The target was a DUF1569 domain-containing protein from Acidobacteriota, possibly just one domain of it: MKSLFNPADRESLSHRLAALEPDAQRQWGKMDPAQMLKHCSIALGDLLGDRSVKQAFLGKLITPLIRGQIFGEKPFRRNSPTDPIYVVSDLQDFEAERTRLATLIDRVVQRGAAKTEGRVHPFFGRLSGDQWGRLIYKHFDHHLRQFGV

The starting binder was this nanobody, numbered straight along its chain: QVQLVESGGGLVQAGGSLRLSCAVSGRTSSNLAVGWFRQAPGKEREFVAGILWRGDNTYVADSAKGRFTISRDNAKNSVYLQMDSLKPEDTALYYCAAAEFDVASPLGGGKPISYWGQGTQVTVSS

Predicted structure:
């Protein structure tokens, strides 16, 4: 099972991120590469924040229905809809966003699974550090594949 | 936009049965969950049952397990809650709810796009 907290898996994601071109052709979705990088940074920023997070009420509907898909080995489905509040549709600076995301990844890795343990996901509730590492990896893998890297 | 219209509520004797319907209309994505929540007077709204709009996955809350069944009829664009062996404690306003979710972005997407019906009253008399 791949995880951001596995050094080899993290290195693979970093190499793929470095290979991303600002004009890479998207395989699905509406974001360009810079917008995708910003989207991923927003997601990691929420994880790194100090604020208390409670599971969203509709997470109680969704989580039991899809737990196997989220934490299993299968990649995420292409063309899944994105919550409008996380859609990045304005112009972004590609190099600035690539640097920002790399910095956020480093911060999450430095904290490690132990310091991520028990943090609350807004849909899935409290997750283990191992579940977080797998979820983060799958999220990045999905968006990197979105652009052929 | 997804729109949800509930029907089938009413007054029923304890031990009886009732079937709630939720008509689902509008543009739906393949990643839609549809389900039922209920709210009794003076209590918090609680999850009852859910089903994926595409696929076979269902889930029923412990308080209703064995008594309630959720199902879907895609030809009629409807989700049903079959409620059997009703108890006075099942008295509540029942809401159909739907959530579009991004399986790939549960970390980054945070909250799903959600839709709620207006509610249908179920009253179970002793």

Every structure and outcome here was computed rather than measured, with each mutation's effect inferred from how the predicted interface was rated.

## Design 1: V34→Y + G50→D

We began with the binder's V34 in CDR1 and G50 in CDR2. Both grazed the target's L61, and G50 also brushed L65. The prediction placed this pair of mutations below the starting design. No reliable binding arrangement emerged, so contacts could not tell us why, though extra bulk or a charge beside those leucines might have been unwelcome.

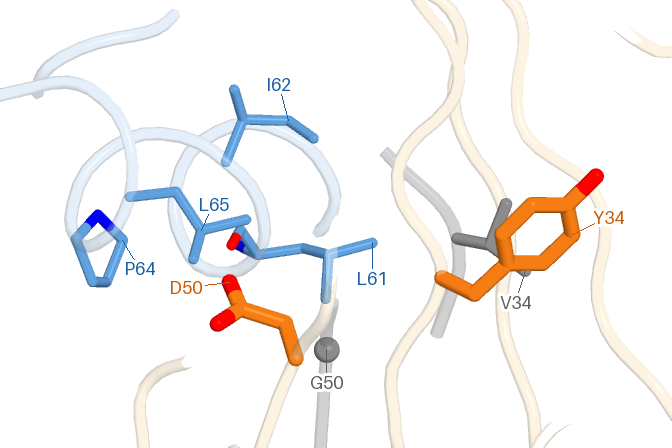
G50→D and V34→Y with target L61, I62, P64 and L65, showing old side chains in gray, new ones in orange and target residues in blue. In every panel, a dashed line is a polar contact in that particular model; the discussion ignores those that don't recur across predictions.

## Design 2: A99→G

In CDR3, A99 rested against the target's helical L58 and I62. With glycine there, the predicted interaction gained strength, and this became the best design so far. G99 only skimmed those residues and L61, while the binder's E44 gained a salt bridge to target K54 and its D102 a hydrogen bond to target S80. Losing a methyl group may have let the loop settle differently.

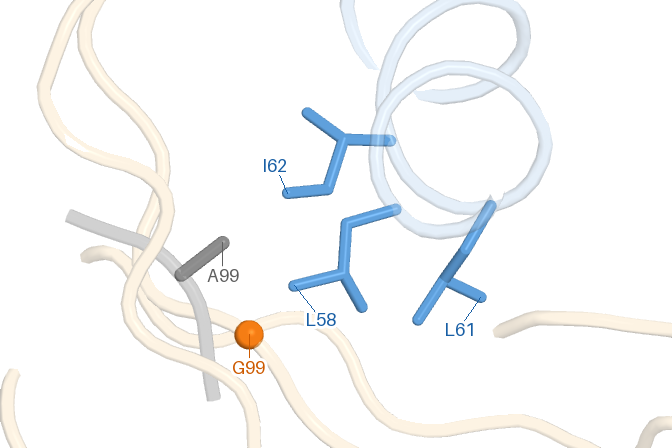
A99→G with target L58, I62 and L61.

## Design 3: F101→K + S105→V

Further along CDR3, F101 lay against target I62 and I66, while S105 by now only brushed target S80. Changing both enhanced predicted binding, and we kept both. K101 held on to I66 alone, and V105 grazed target H121 and F124. The binder's V103 also reached target F123, so the benefit may have been indirect, and neither mutation could claim it alone.

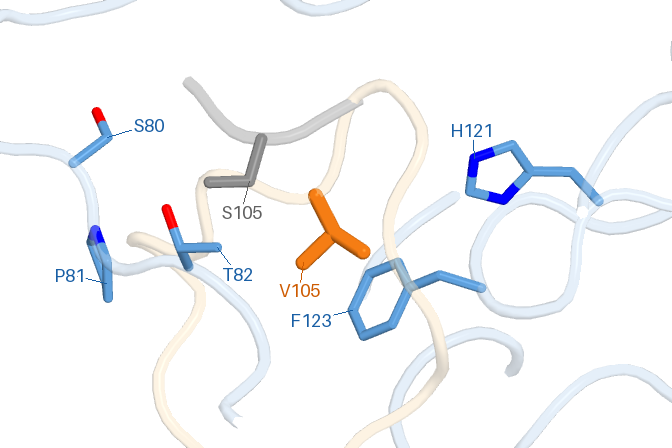
S105→V with target S80, P81, T82, H121 and F123.

## Design 4: T58→L + A104→N

The binder's T58, in CDR2, hardly met target L65, and its A104 sat against the target's loop at S80 and P81. Carrying these mutations, the nanobody was predicted to bind about as well as the best design so far, which stayed in place. The new leucine remained peripheral. N104 hydrogen-bonded to target H142, but such a bond may only repay the cost of shedding water.

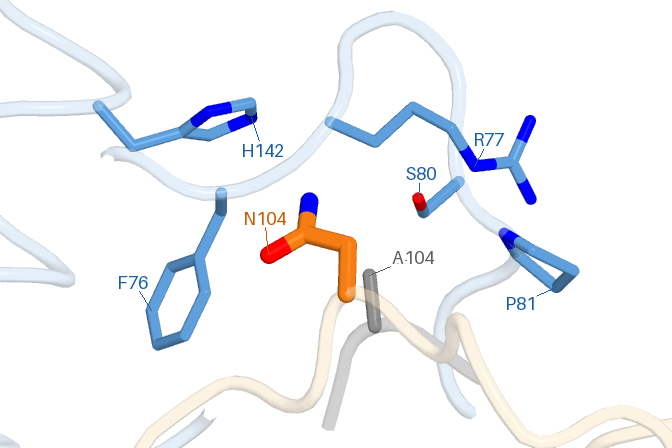
A104→N with target F76, R77, S80, P81 and H142.

## Design 5: K101→F + P106→V + I113→D

Within CDR3, K101 touched target I66, and I113 grazed target L58. P106 nestled against target F76, L135 and H139, with a backbone hydrogen bond to H121. Predicted binding under these mutations was impaired, and we dropped them. The binder shifted, F101 regained target I62, and V106 moved onto target F123 and F124. D113 stayed marginal, and the binder's D102 lost a salt bridge to target R77. No single culprit stood out.

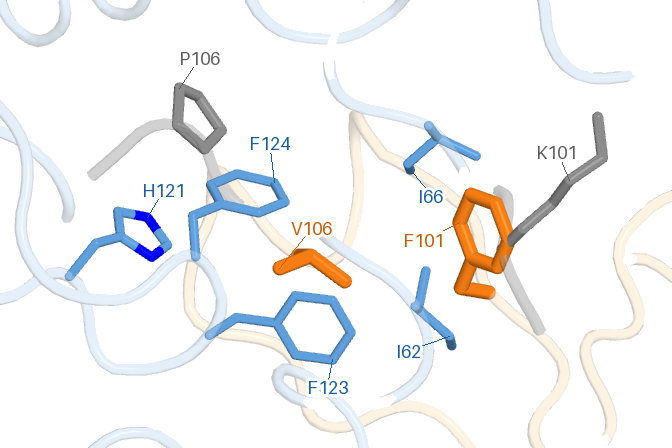
P106→V and K101→F with target I62, I66, H121, F123 and F124, the old binder laid onto the new pose.

## Design 6: E100→F + A104→I + P106→V

Here the binder's E100 skimmed target I62, its A104 lay against target S80 and P81, and its P106 sat as before. The mutations made the modelled binder stickier toward the target, and all were carried forward.

The pose shifted again. F100 stayed marginal, I104 met target F76 and H142, and V106 met target F123 and F124, while the binder's L107 gained F76 and F124. Hydrophobic side chains plausibly suited this aromatic patch. But notice that P106→V had also appeared in design 5, so its company evidently mattered.

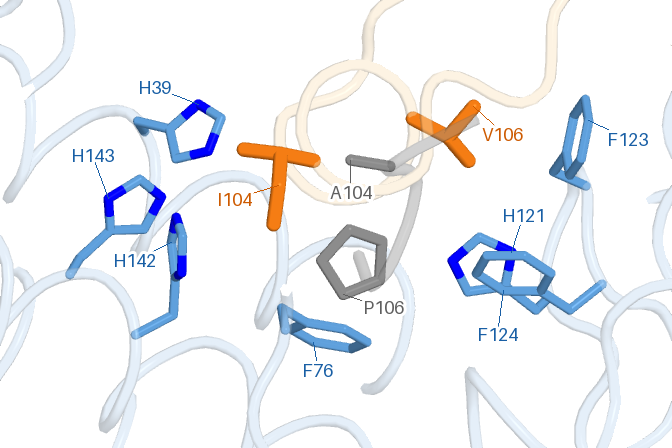
A104→I and P106→V with target H39, F76, H121, F123, F124, H142 and H143.

## Design 7: L107→V

The binder's L107 now sat among target F76, F124, L135 and H139. The prediction put valine there below the best design so far, so leucine stayed. V107 touched the very same residues, although the binder's K101 lost touch with target I62. Perhaps the shorter, branched side chain filled the space less snugly.

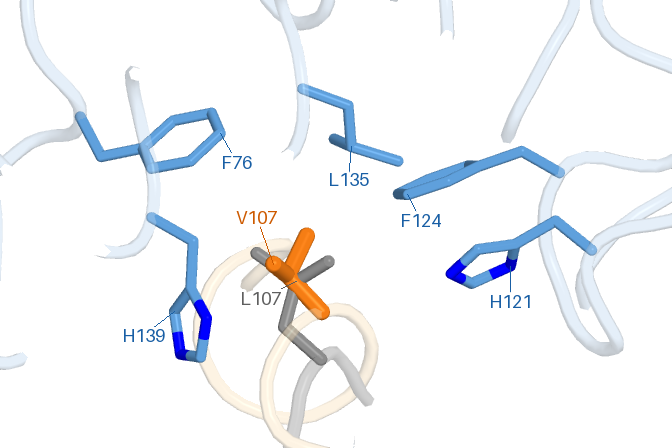
L107→V with target F76, H121, F124, L135 and H139.

## Design 8: L107→I + G110→K

We again started from L107 in that pocket, along with CDR3's G110, which brushed target V87. The variant's predicted interaction lost strength, and it was set aside. I107 kept leucine's partners, and K110 added a hydrogen bond to the backbone of target Y86. The contacts did not explain the loss; earlier branching at 107 or lost flexibility at 110 could have contributed.

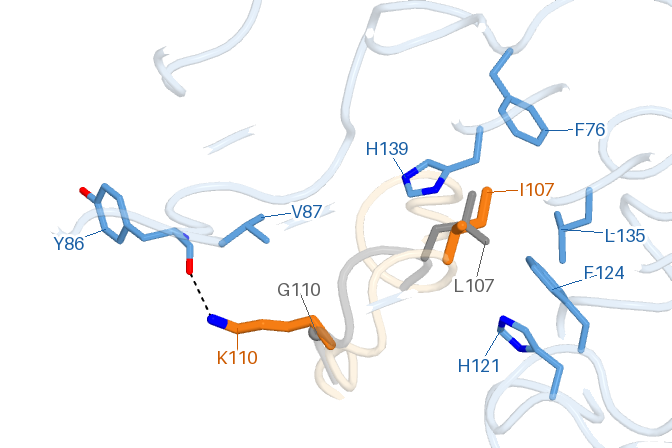
L107→I and G110→K with target F76, Y86, V87, H121, F124, L135 and H139.

## Design 9: G35→S + V105→F

Next came G35 in CDR1, lightly touching target L61, and V105 in CDR3, lightly touching target I85 and V87. These mutations sharply diminished predicted binding and were discarded. The complex could not be modelled with confidence. Both side chains grew, so crowding was a possibility, but we could not say at which position.

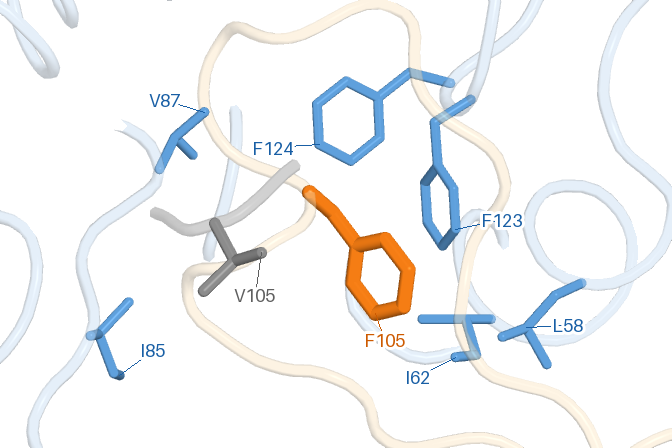
V105→F with target L58, I62, I85, V87, F123 and F124, the variant laid onto the earlier design's pose.

## Design 10: T58→F + I113→L

The binder's T58 made only glancing contact with target L65, as did its I113 with target L58. With both replaced, the nanobody was expected to bind much like the best design so far, which we retained. The new residues were just as peripheral, probably leaving their hydrophobic surfaces little to bury against.

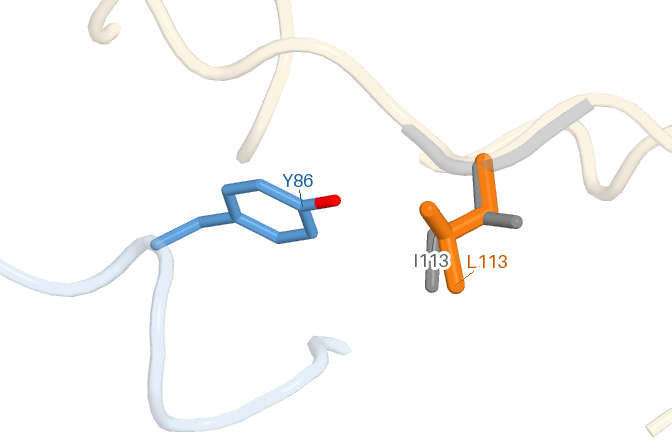
I113→L with target Y86.

## Design 11: N31→D + K101→F

In CDR1, N31 had no consistent partner on the target, while CDR3's K101 lay along target I62 and I66. Predicted binding under this pair improved, making it the best design so far. D31 formed a salt bridge with target R77 and leaned on P81. F101, the original residue, kept lysine's partners. The new charge pairing was an attractive explanation, though it was never tested alone.

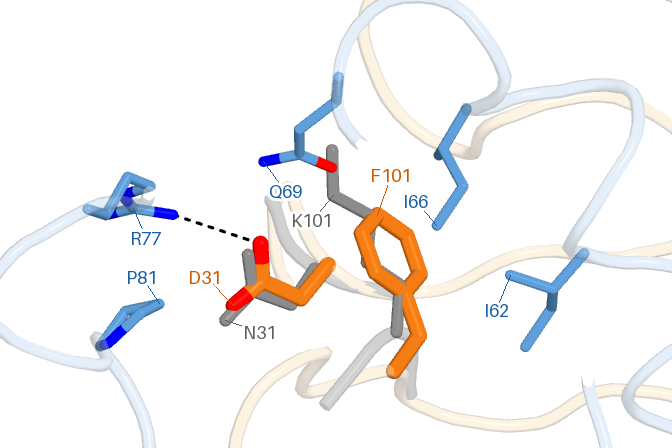
K101→F and N31→D with target I62, I66, Q69, R77 and P81.

## Design 12: I104→G + L107→I

At this point the binder's I104 pressed against target F76, Y86 and H142, with a backbone hydrogen bond to H39, and L107 occupied its usual pocket. The mutations left the modelled binder far less sticky and were not kept. G104 had no lasting contact, and I107 lost target F124. Stripping away a well-buried side chain probably hurt, though both mutations could have contributed.

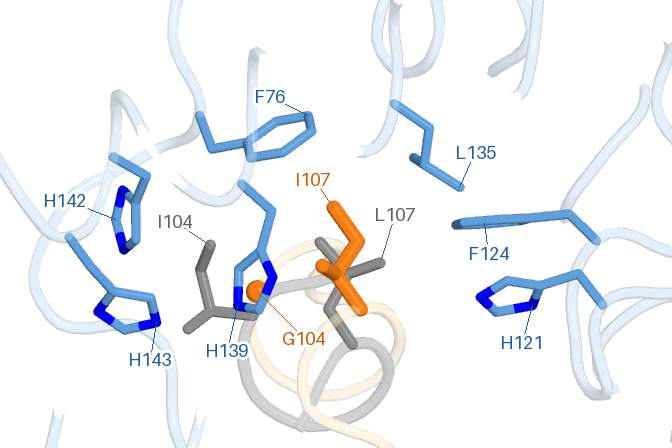
L107→I and I104→G with target F76, H121, F124, L135, H139, H142 and H143.

## Design 13: V106→Y

The binder's V106 lay against target F123 and F124. Tyrosine there was predicted to fall below the best design so far, so valine remained. Y106 kept F123 but lost F124, and the neighbouring V105 came away from target P84. The large ring may have been too bulky to sit against both phenylalanines.

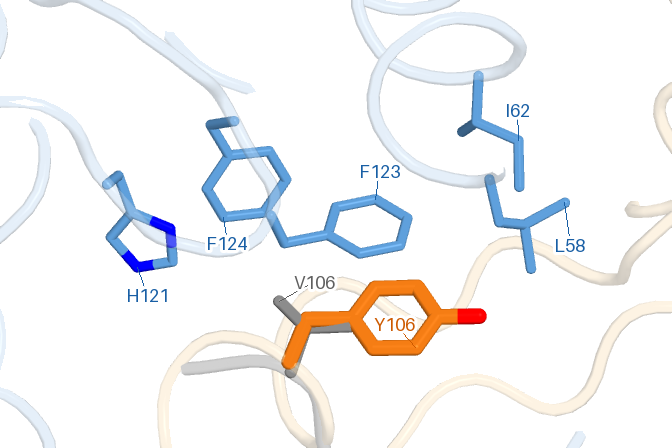
V106→Y with target L58, I62, H121, F123 and F124.

## Design 14: G110→N

We returned to the binder's G110, which just grazed target V87. With asparagine, the computed interaction weakened, and glycine stayed. N110 touched target Y86 and hydrogen-bonded to its backbone, but the binder's D31, D102 and V105 lost contacts with target P81, S80 and P84, respectively. Lysine had made a similar bond in design 8, so glycine's backbone freedom may have been worth more than that bond.

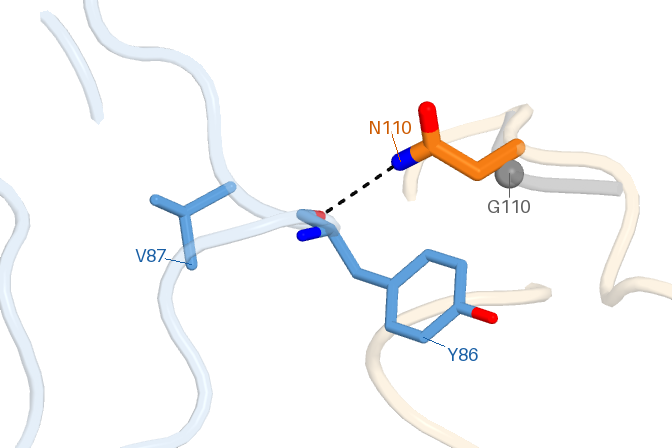
G110→N with target Y86 and V87.

## Design 15: I104→A

Here we examined the binder's I104 alone, seated against target F76, Y86 and H142 and bonded through its backbone to H39. Alanine greatly diminished predicted binding and was rejected. A104 merely skimmed target H39, H139 and H142, and the binder's V105 lost target Y86. This isolated the isoleucine's importance in this pose, most likely as a hydrophobic anchor that a methyl group could not replace.

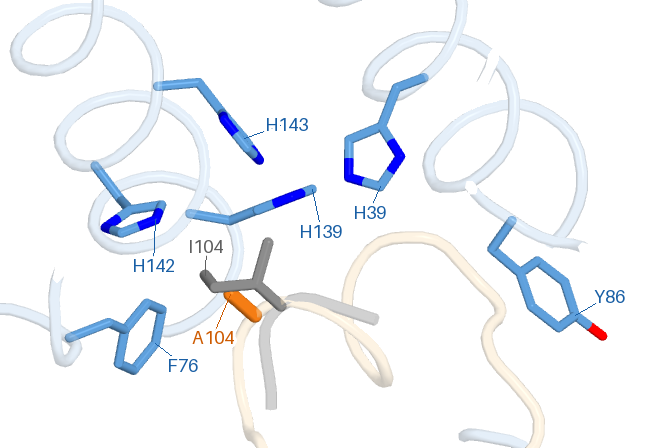
I104→A with target H39, F76, Y86, H139, H142 and H143.

## Design 16: V105→D + L107→I + G108→I

In CDR3, V105 rested on target P84 and Y86, L107 filled its pocket, and G108 brushed target H39, I42 and V87. Carrying these mutations, the nanobody was predicted to be a much weaker binder, and none was kept.

D105 only grazed target T82, D83 and Y86. I107 kept leucine's partners and added a backbone hydrogen bond to target H121, while I108 pressed against target H39, I42 and A43. The binder's E44 lost its salt bridge. Trading hydrophobic contact for a negative charge near target D83 may have been costly, but the mutations could not be separated.

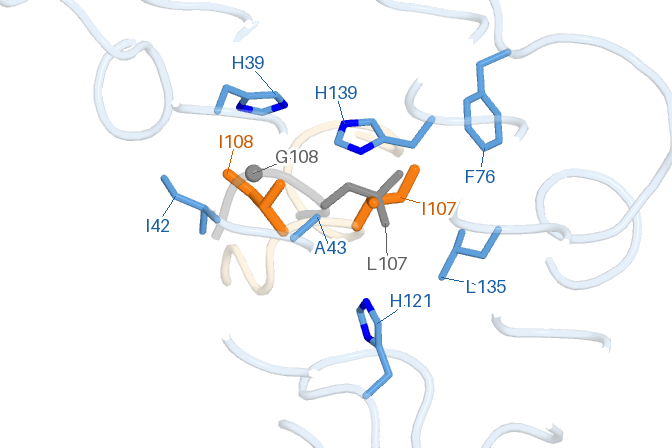
L107→I and G108→I with target H39, I42, A43, F76, H121, L135 and H139.

## Design 17: L107→P

The binder's L107 again started among target F76, F124, L135 and H139. Predicted binding with proline was severely impaired, so leucine was retained. The binder shifted, P107 touched only target H121 and H139, and the binder's I104 lost its backbone bond to target H39. Proline probably both underfilled the pocket and constrained the loop.

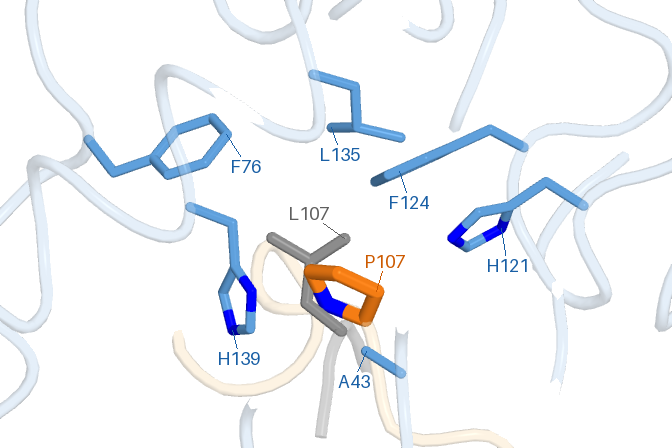
L107→P with target A43, F76, H121, F124, L135 and H139.

## Design 18: G50→L

In CDR2, G50 lightly touched target L61 and L65. Leucine made the modelled binder far less sticky and was not adopted. The pose changed, L50 found no stable partner, and the binder's A33 lost target L61 and I62. Together with design 1, this suggested that the target's helix left little room for a side chain here, even a hydrophobic one.

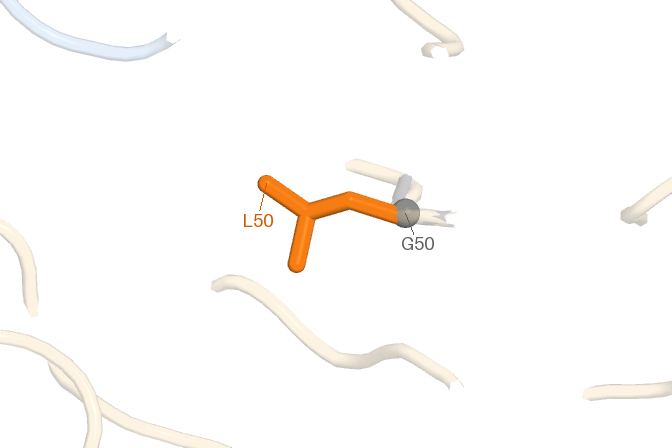
G50→L, with the old binder laid onto the new pose and no target residue close enough to be drawn.

## What the predictions favored

The overall best was design 11, carrying N31→D, A99→G, E100→F, A104→I, S105→V and P106→V. It was predicted to bind far better than the start, with a confidently modelled interface: QVQLVESGGGLVQAGGSLRLSCAVSGRTSSDLAVGWFRQAPGKEREFVAGILWRGDNTYVADSAKGRFTISRDNAKNSVYLQMDSLKPEDTALYYCAAGFFDVIVVLGGGKPISYWGQGTQVTVSS

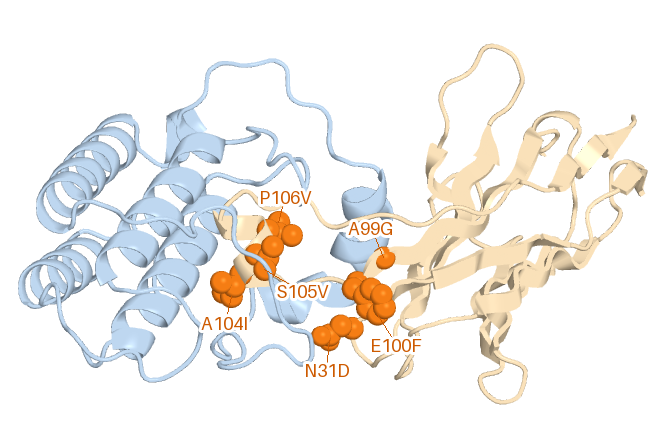
The whole final complex, with the target pale blue, the binder pale orange and side chains that differ from the start as orange spheres.

So what did this target want? Above all, the predictions favored a run of aliphatic side chains in CDR3: I104 against target F76, Y86 and H142, V106 against target F123 and F124, and L107 among target F76, F124, L135 and H139. The binder's V103 and V105 extended that surface.

The target's hydrophobic stretch from F57 to I66 met the binder's A33, F37, F47, L52, Y59 and W116, none of them varied, along with position 101, where both phenylalanine and lysine featured in predicted gains. The favored design also paired binder D31 and E44 with target R77 and K54. Binder positions 58 and 113 offered little.

The predictions favored keeping glycine at binder positions 50, 99 and 110. They argued against shrinking I104, putting tyrosine at 106, or replacing L107, even with valine. And an added hydrogen bond was not enough by itself: well-fitted hydrophobic side chains seemed to count for more.